Antibody Fv variants against a Bacillota monooxygenase

Target, a monooxygenase from Bacillota (residues unprefixed): MNKGTAEGEKQMTVAEAIREYVNETEGLEFYEQEPEKGLGILVKGDNSYMETIMNLTKYFDDHNVDDVNMELEGMYVECQGDDTIVYFPELEAQL

Starting Fv (heavy chain H: and light chain L:, each numbered sequentially): VH: QVQLVQSGAEVKKPGASVKVSCKASGYTFTGYGIHWVRQAPGQGLEWMGYIFPGTGKAKYNEKFKGKATMTSDTSASTAYMELSSLRSDDTAVYYCARLPYLLSSGEDYWGQGTTVTVSS VL: DIVMTQSPSTLSASVGDRVTITCKASQSALDLLAWYQQKPGKAPKLLISDASTLQSGVPSRFSGSGSGTEFTLTISSLQPDDFATYFCQQFAGPTKTFGQGTKLEIK

All structures and binding outcomes here were predicted by computer, and none was measured.

1. The H:G31D + H:Y101T + H:D108A mutant was predicted to form a far tighter complex than the starting Fv, and became the current lead. In CDR-H1, H:Gly31 had only grazed Asn69, whereas the aspartate packed against it. In CDR-H3, H:Thr101 gave up the tyrosine's contact with Thr57, and H:108 had no lasting contact either way. H:Leu102 took over Ile53 from H:Leu103, and H:Tyr50 lost its hydrogen bond to the Gly74 backbone. The packing at Asn69 may have helped, but the edits could not be separated.

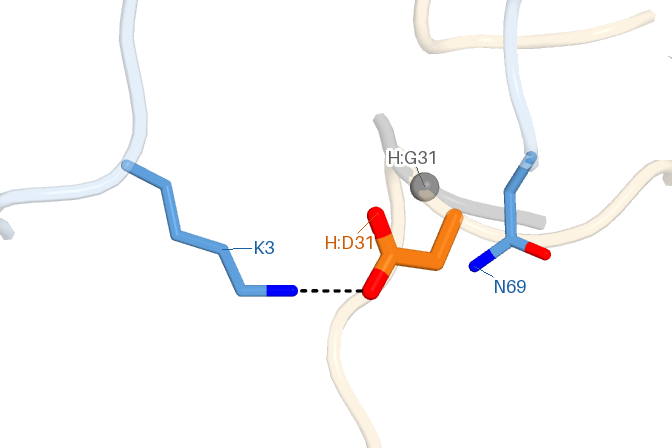
H:G31D beside Lys3 and Asn69, with the old side chain gray, the new one orange and target residues blue. Each close-up shows one of several predicted models, with close polar atoms joined by dashes; some don't hold up in repeat predictions, and the text doesn't count them.

2. With H:Y50W + L:S28D + L:P94A, the Fv was expected to bind about as before, so the current lead stood. The larger H:Trp50 in CDR-H2 kept Glu73 and also reached Gly74. L:Asp28 still lay against Cys79, and L:Ala94 against Tyr76. These positions seemed tolerant, although opposing effects could have cancelled.

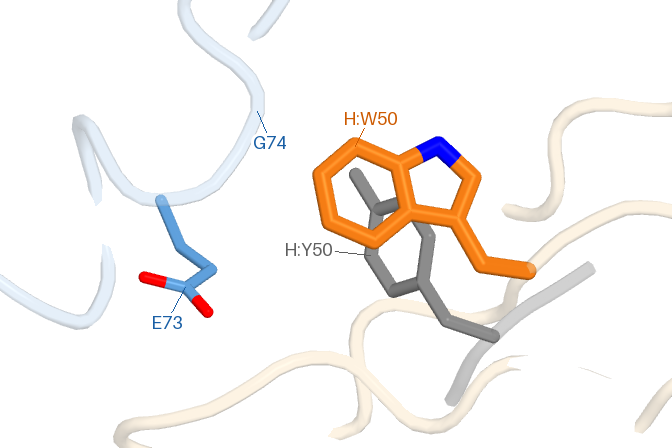
H:Y50W with target residues Glu73 and Gly74.

3. In this Fv, L:L30Y + L:L32I reduced predicted binding. L:Tyr30 in CDR-L1 retained the leucine's contacts with Tyr49, Val77 and Cys79 and added a hydrogen bond to Thr84, while L:Ile32 stayed on Tyr49. However, H:Asp31 came off Asn69 and L:Ser28 off Cys79, losses that may have outweighed the new bond.

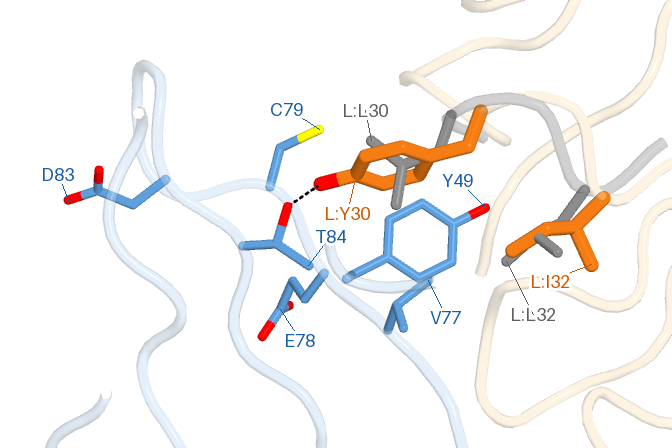
L:L30Y + L:L32I near Tyr49, Val77, Cys79 and Thr84.

4. H:D31R + L:S28F hindered binding in the model. H:Arg31 exchanged packing on Asn69 for a salt bridge to Asp67, and L:Phe28 touched Cys79 as the serine had. H:Gly33 and H:His35 gained hydrogen bonds to Glu73. These apparently favorable contacts did not explain the decline.

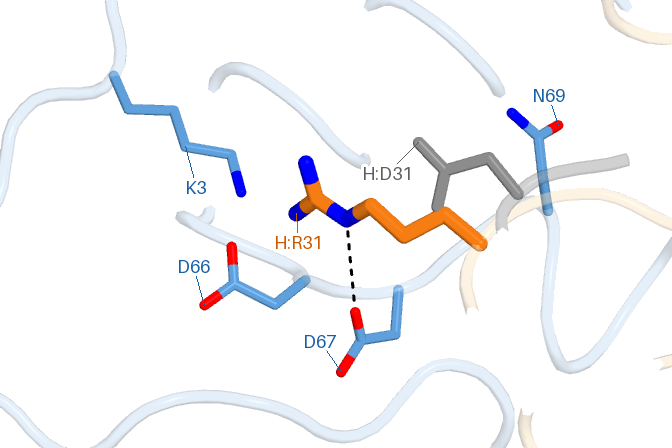
H:D31R with Asp66, Asp67 and Asn69 of the target.

5. Checked in silico, H:D31H + L:G93W looked like a large downgrade. H:His31 stayed against Asn69 and hydrogen-bonded to it. In CDR-L3, L:Gly93 had just brushed Tyr76 and Val77, and the tryptophan lay against Tyr76 and Glu78. Meanwhile H:Tyr50 lost Glu73, and Ile53 passed back from H:Leu102 to H:Leu103. The loop may have needed glycine's backbone freedom beside the target strand.

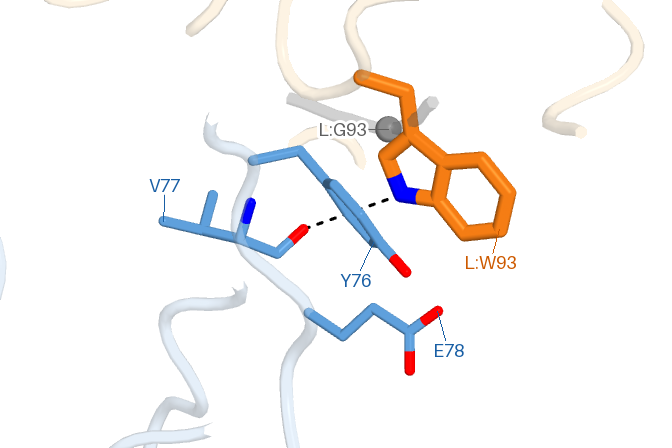
L:G93W alongside Tyr76, Val77 and Glu78.

6. The complex with H:L102G + L:D31E + L:A92F was predicted to be far weaker than that of the current lead. Previously, H:Leu102 had rested on Ile53, Met75 and Tyr76, L:Asp31 had hydrogen-bonded to Tyr49, and L:Ala92 had paired backbone to backbone with Val77. The mutant could not be placed reliably, so its contacts were unknown. Stripping the leucine from a hydrophobic patch was one plausible cause.

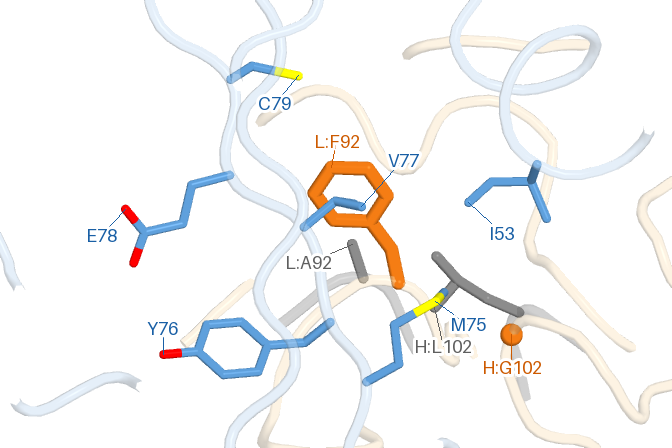
L:A92F + H:L102G with Ile53, Met75, Tyr76 and Val77.

7. Carrying H:G54F + L:G93S, the Fv was expected to bind much less readily. H:Phe54 in CDR-H2 packed against Met70, which the glycine had scarcely reached, and L:Ser93 only skimmed Tyr76. The contacts offered no clear explanation, but both edits replaced loop glycines, so backbone strain was possible.

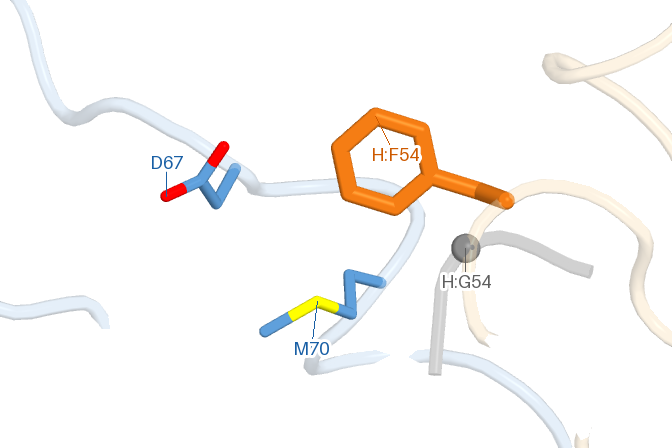
H:G54F near target residues Asp67 and Met70.

8. In this binder, H:P100L + H:L102P + L:G93S lowered computed binding. H:100 made no stable contact before or after, and L:Ser93 again skimmed Tyr76. H:Pro102 kept Met75 but lost Ile53 and Tyr76, while H:Leu103 left Met75 and H:Asp31 left Asn69. New hydrogen bonds to Glu73 apparently did not make up for the thinner hydrophobic packing.

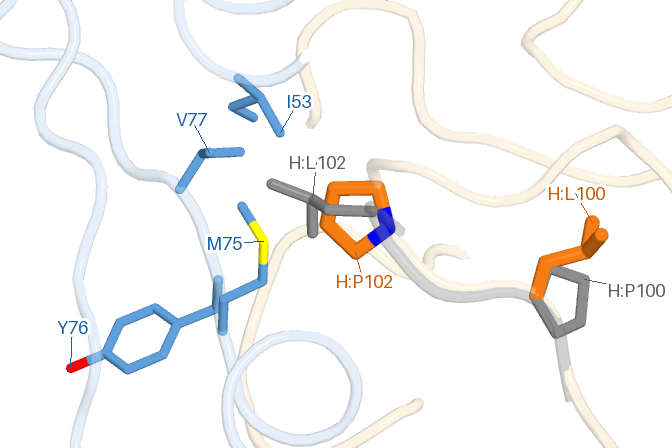
H:L102P + H:P100L with Ile53, Met75, Tyr76 and Val77.

9. For this Fv, H:F52S + L:L32V + L:P94I was predicted to hinder binding. The H:Phe52 ring in CDR-H2 had covered Met70 and Glu73 on a target helix, whereas serine offered a hydrogen bond to the Met70 backbone. L:Val32 and L:Ile94 kept Tyr49 and Tyr76, respectively. The salt bridge from H:Lys57 to Glu90 disappeared, and this or the missing ring may have been costly.

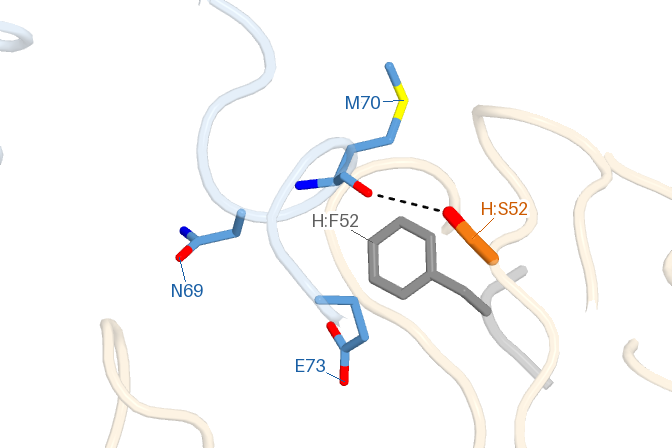
H:F52S beside Asn69, Met70 and Glu73.

10. In silico, H:E107F + L:L30F looked like an upgrade, and it became the current lead. L:Phe30 kept Tyr49, Val77 and Cys79 and extended to Glu78 and Thr84. H:107 in CDR-H3 had no persistent contact as either residue. Elsewhere, the H:Asp31 backbone hydrogen-bonded to Asn69 in place of packing, and Glu73 traded contact with H:Tyr50 and H:Phe52 for hydrogen bonds to H:His35 and the H:Gly33 backbone. Either broader aromatic packing or an indirect effect through CDR-H3 could have been responsible.

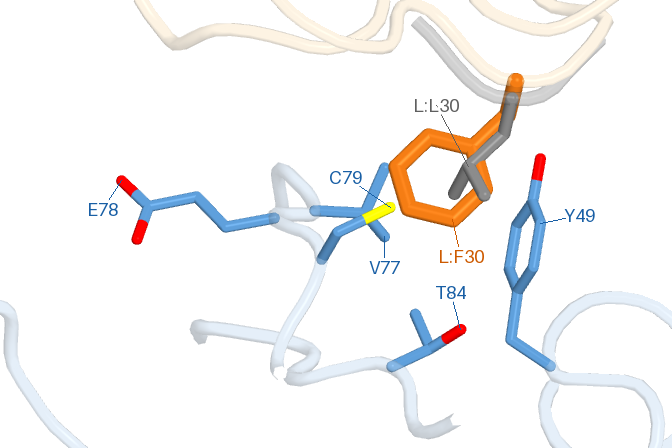
L:L30F among Tyr49, Val77, Glu78, Cys79 and Thr84.

11. The H:D31Y + H:K59G + H:L102H complex was modelled as far less tight than that of the current lead. H:Tyr31 lost the bond to Asn69 and leaned on Asp67, and H:Gly59 in CDR-H2 forfeited a salt bridge to Glu90. H:Leu102 had by now settled against Asn69 and Glu73, but the more polar histidine hardly reached Leu72. The Fv shifted on the target, perhaps because several anchors went together.

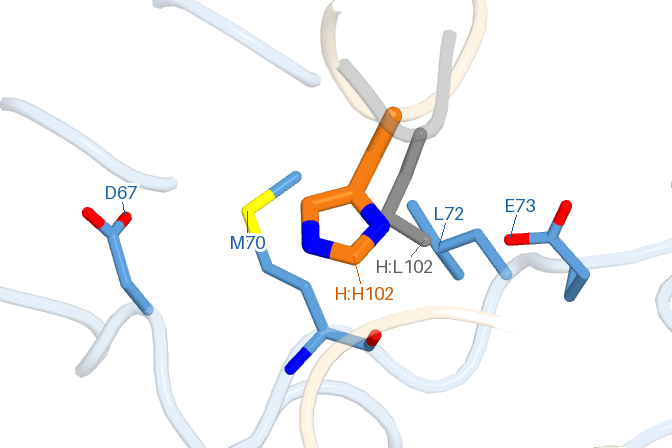
H:L102H with Asp67, Met70, Leu72 and Glu73, the old binder superposed on the new pose.

12. With H:L102Q + L:D31Y + L:L32M, the Fv was expected to engage the target far less readily. H:Gln102 kept Asn69 and Glu73 and added Leu72. L:Tyr31 replaced a hydrogen bond to Tyr49 with packing on Tyr49 and Met50, and L:Met32 reached Val77 as well as Tyr49. Despite the wider contact, burying a polar amide or losing that bond may have carried a penalty.

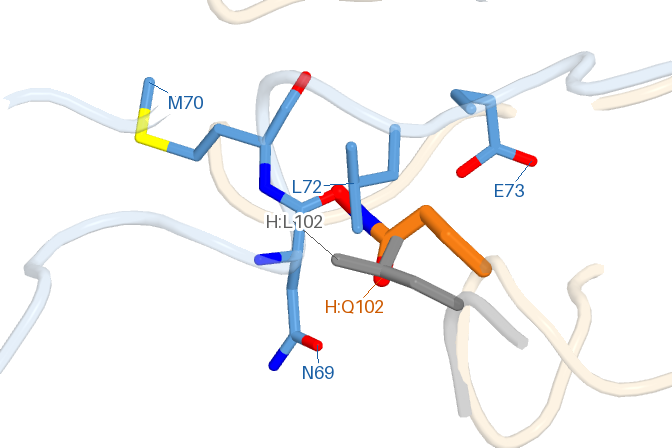
H:L102Q with Asn69, Met70, Leu72 and Glu73, the old binder overlaid on the new pose.

13. In this Fv, H:D31N + L:G93L sharply reduced predicted binding. In the current lead, the H:Asp31 backbone had bonded to Asn69 and L:Gly93 had lightly touched Tyr76, but no dependable pose emerged for the mutant. Asparagine could in principle make the same backbone bond, so suspicion fell more on the lost glycine.

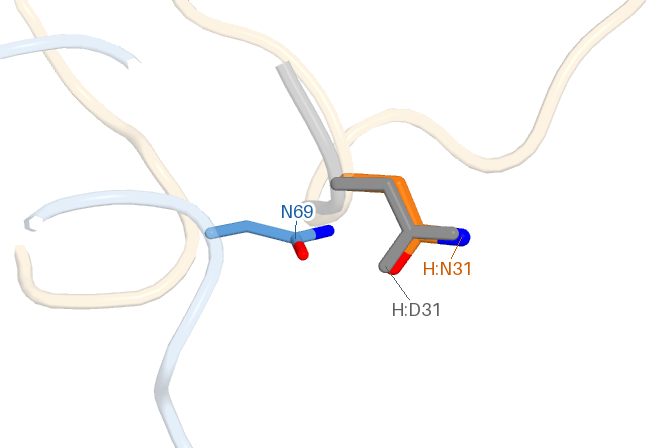
H:D31N beside Asn69, the mutant superposed on the earlier design's pose.

14. For this binder, H:P100F + L:F30L helped computed binding, and the mutant became the current lead. The restored L:Leu30 held Tyr49 and Cys79 but released Val77, Glu78 and Thr84. L:Ser28 regained Cys79, and H:Leu103 lost Ile53. Like the proline, H:Phe100 made no lasting target contact. The contacts did not account for the gain, which may have come from a change in CDR-H3 conformation.

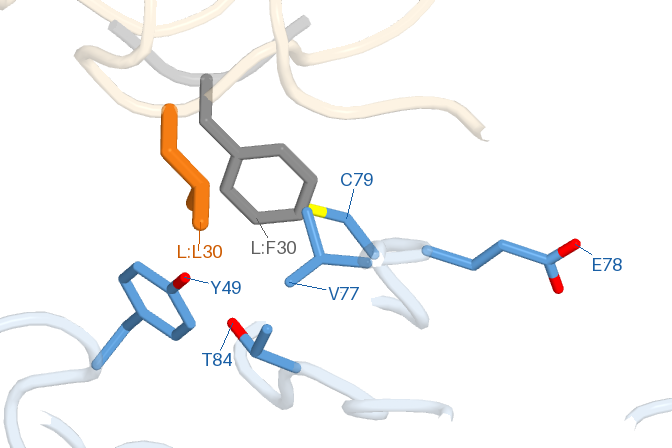
L:F30L with Tyr49, Val77, Glu78, Cys79 and Thr84.

15. Evaluated in silico, H:L102W + L:D31A looked like a severe downgrade. H:Trp102 kept Asn69 and Glu73, spread onto Val68, Leu72 and Met75, and bonded through its backbone to Asn69. L:31 had no stable contact before or after. H:Asp31 lost its bond to Asn69 and sat near the like-charged Asp67, and H:Lys57 left Met70. The bulky indole may have gained its contacts by displacing the other heavy-chain loops.

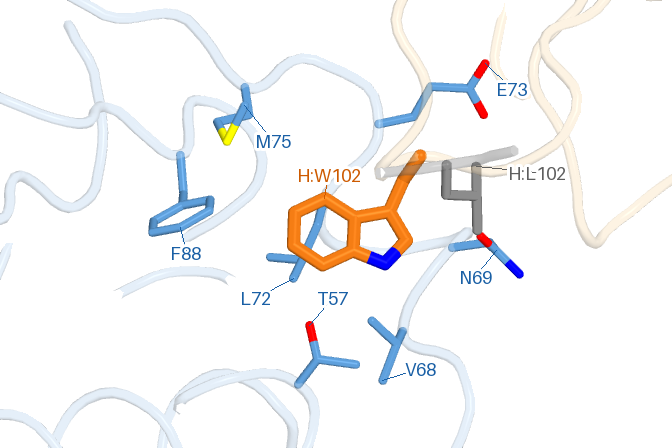
H:L102W among Val68, Asn69, Leu72, Glu73 and Met75.

The best design overall was mutant 14, which had a confidently modelled interface and was predicted to bind far better than the starting Fv. It carried H:G31D + H:P100F + H:Y101T + H:E107F + H:D108A, with the light chain back at its starting sequence.

Final Fv: VH: QVQLVQSGAEVKKPGASVKVSCKASGYTFTDYGIHWVRQAPGQGLEWMGYIFPGTGKAKYNEKFKGKATMTSDTSASTAYMELSSLRSDDTAVYYCARLFTLLSSGFAYWGQGTTVTVSS VL: DIVMTQSPSTLSASVGDRVTITCKASQSALDLLAWYQQKPGKAPKLLISDASTLQSGVPSRFSGSGSGTEFTLTISSLQPDDFATYFCQQFAGPTKTFGQGTKLEIK

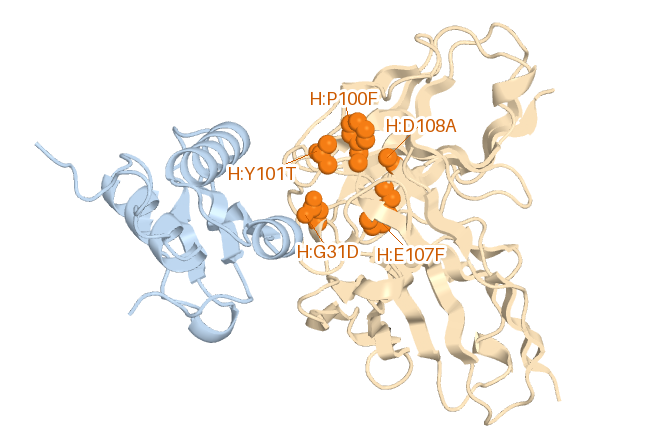
The whole final complex, with the target pale blue, the binder pale orange and side chains that differ from the start as orange spheres.

The predictions favored a heavy chain that met the helical stretch around Asn69, Met70 and Glu73 with both hydrogen bonds and packing. H:His35 and the backbones of H:Asp31 and H:Gly33 supplied the bonds, while aromatic H:Phe52, H:Thr55 and aliphatic H:Leu99 and H:Leu102 supplied the packing. H:Leu103 touched Thr57, and positive charges at H:57 and H:59 paired with Glu90. On the light chain, leucines at L:30 and L:32 suited Tyr49, L:Ser28 and L:Leu30 covered Cys79, L:Pro94 met Tyr76, and the L:Ala92 backbone bonded to Val77. Every improvement also altered CDR-H3 residues that ended up without steady target contact, leaving phenylalanines at H:100 and H:107 and small neutral residues at H:101 and H:108.

The predictions disfavored every mutant that replaced H:Leu102, H:Asp31, L:Asp31, L:Leu32 or L:Gly93, as well as those that removed H:Phe52, H:Gly54 or H:Lys59. Because edits always came in combination, blame at any one position remained an inference. On balance, the models favored keeping a medium-sized hydrophobic side chain at H:102 and the glycines at H:54 and L:93, and avoiding bulk added merely to touch more of the target.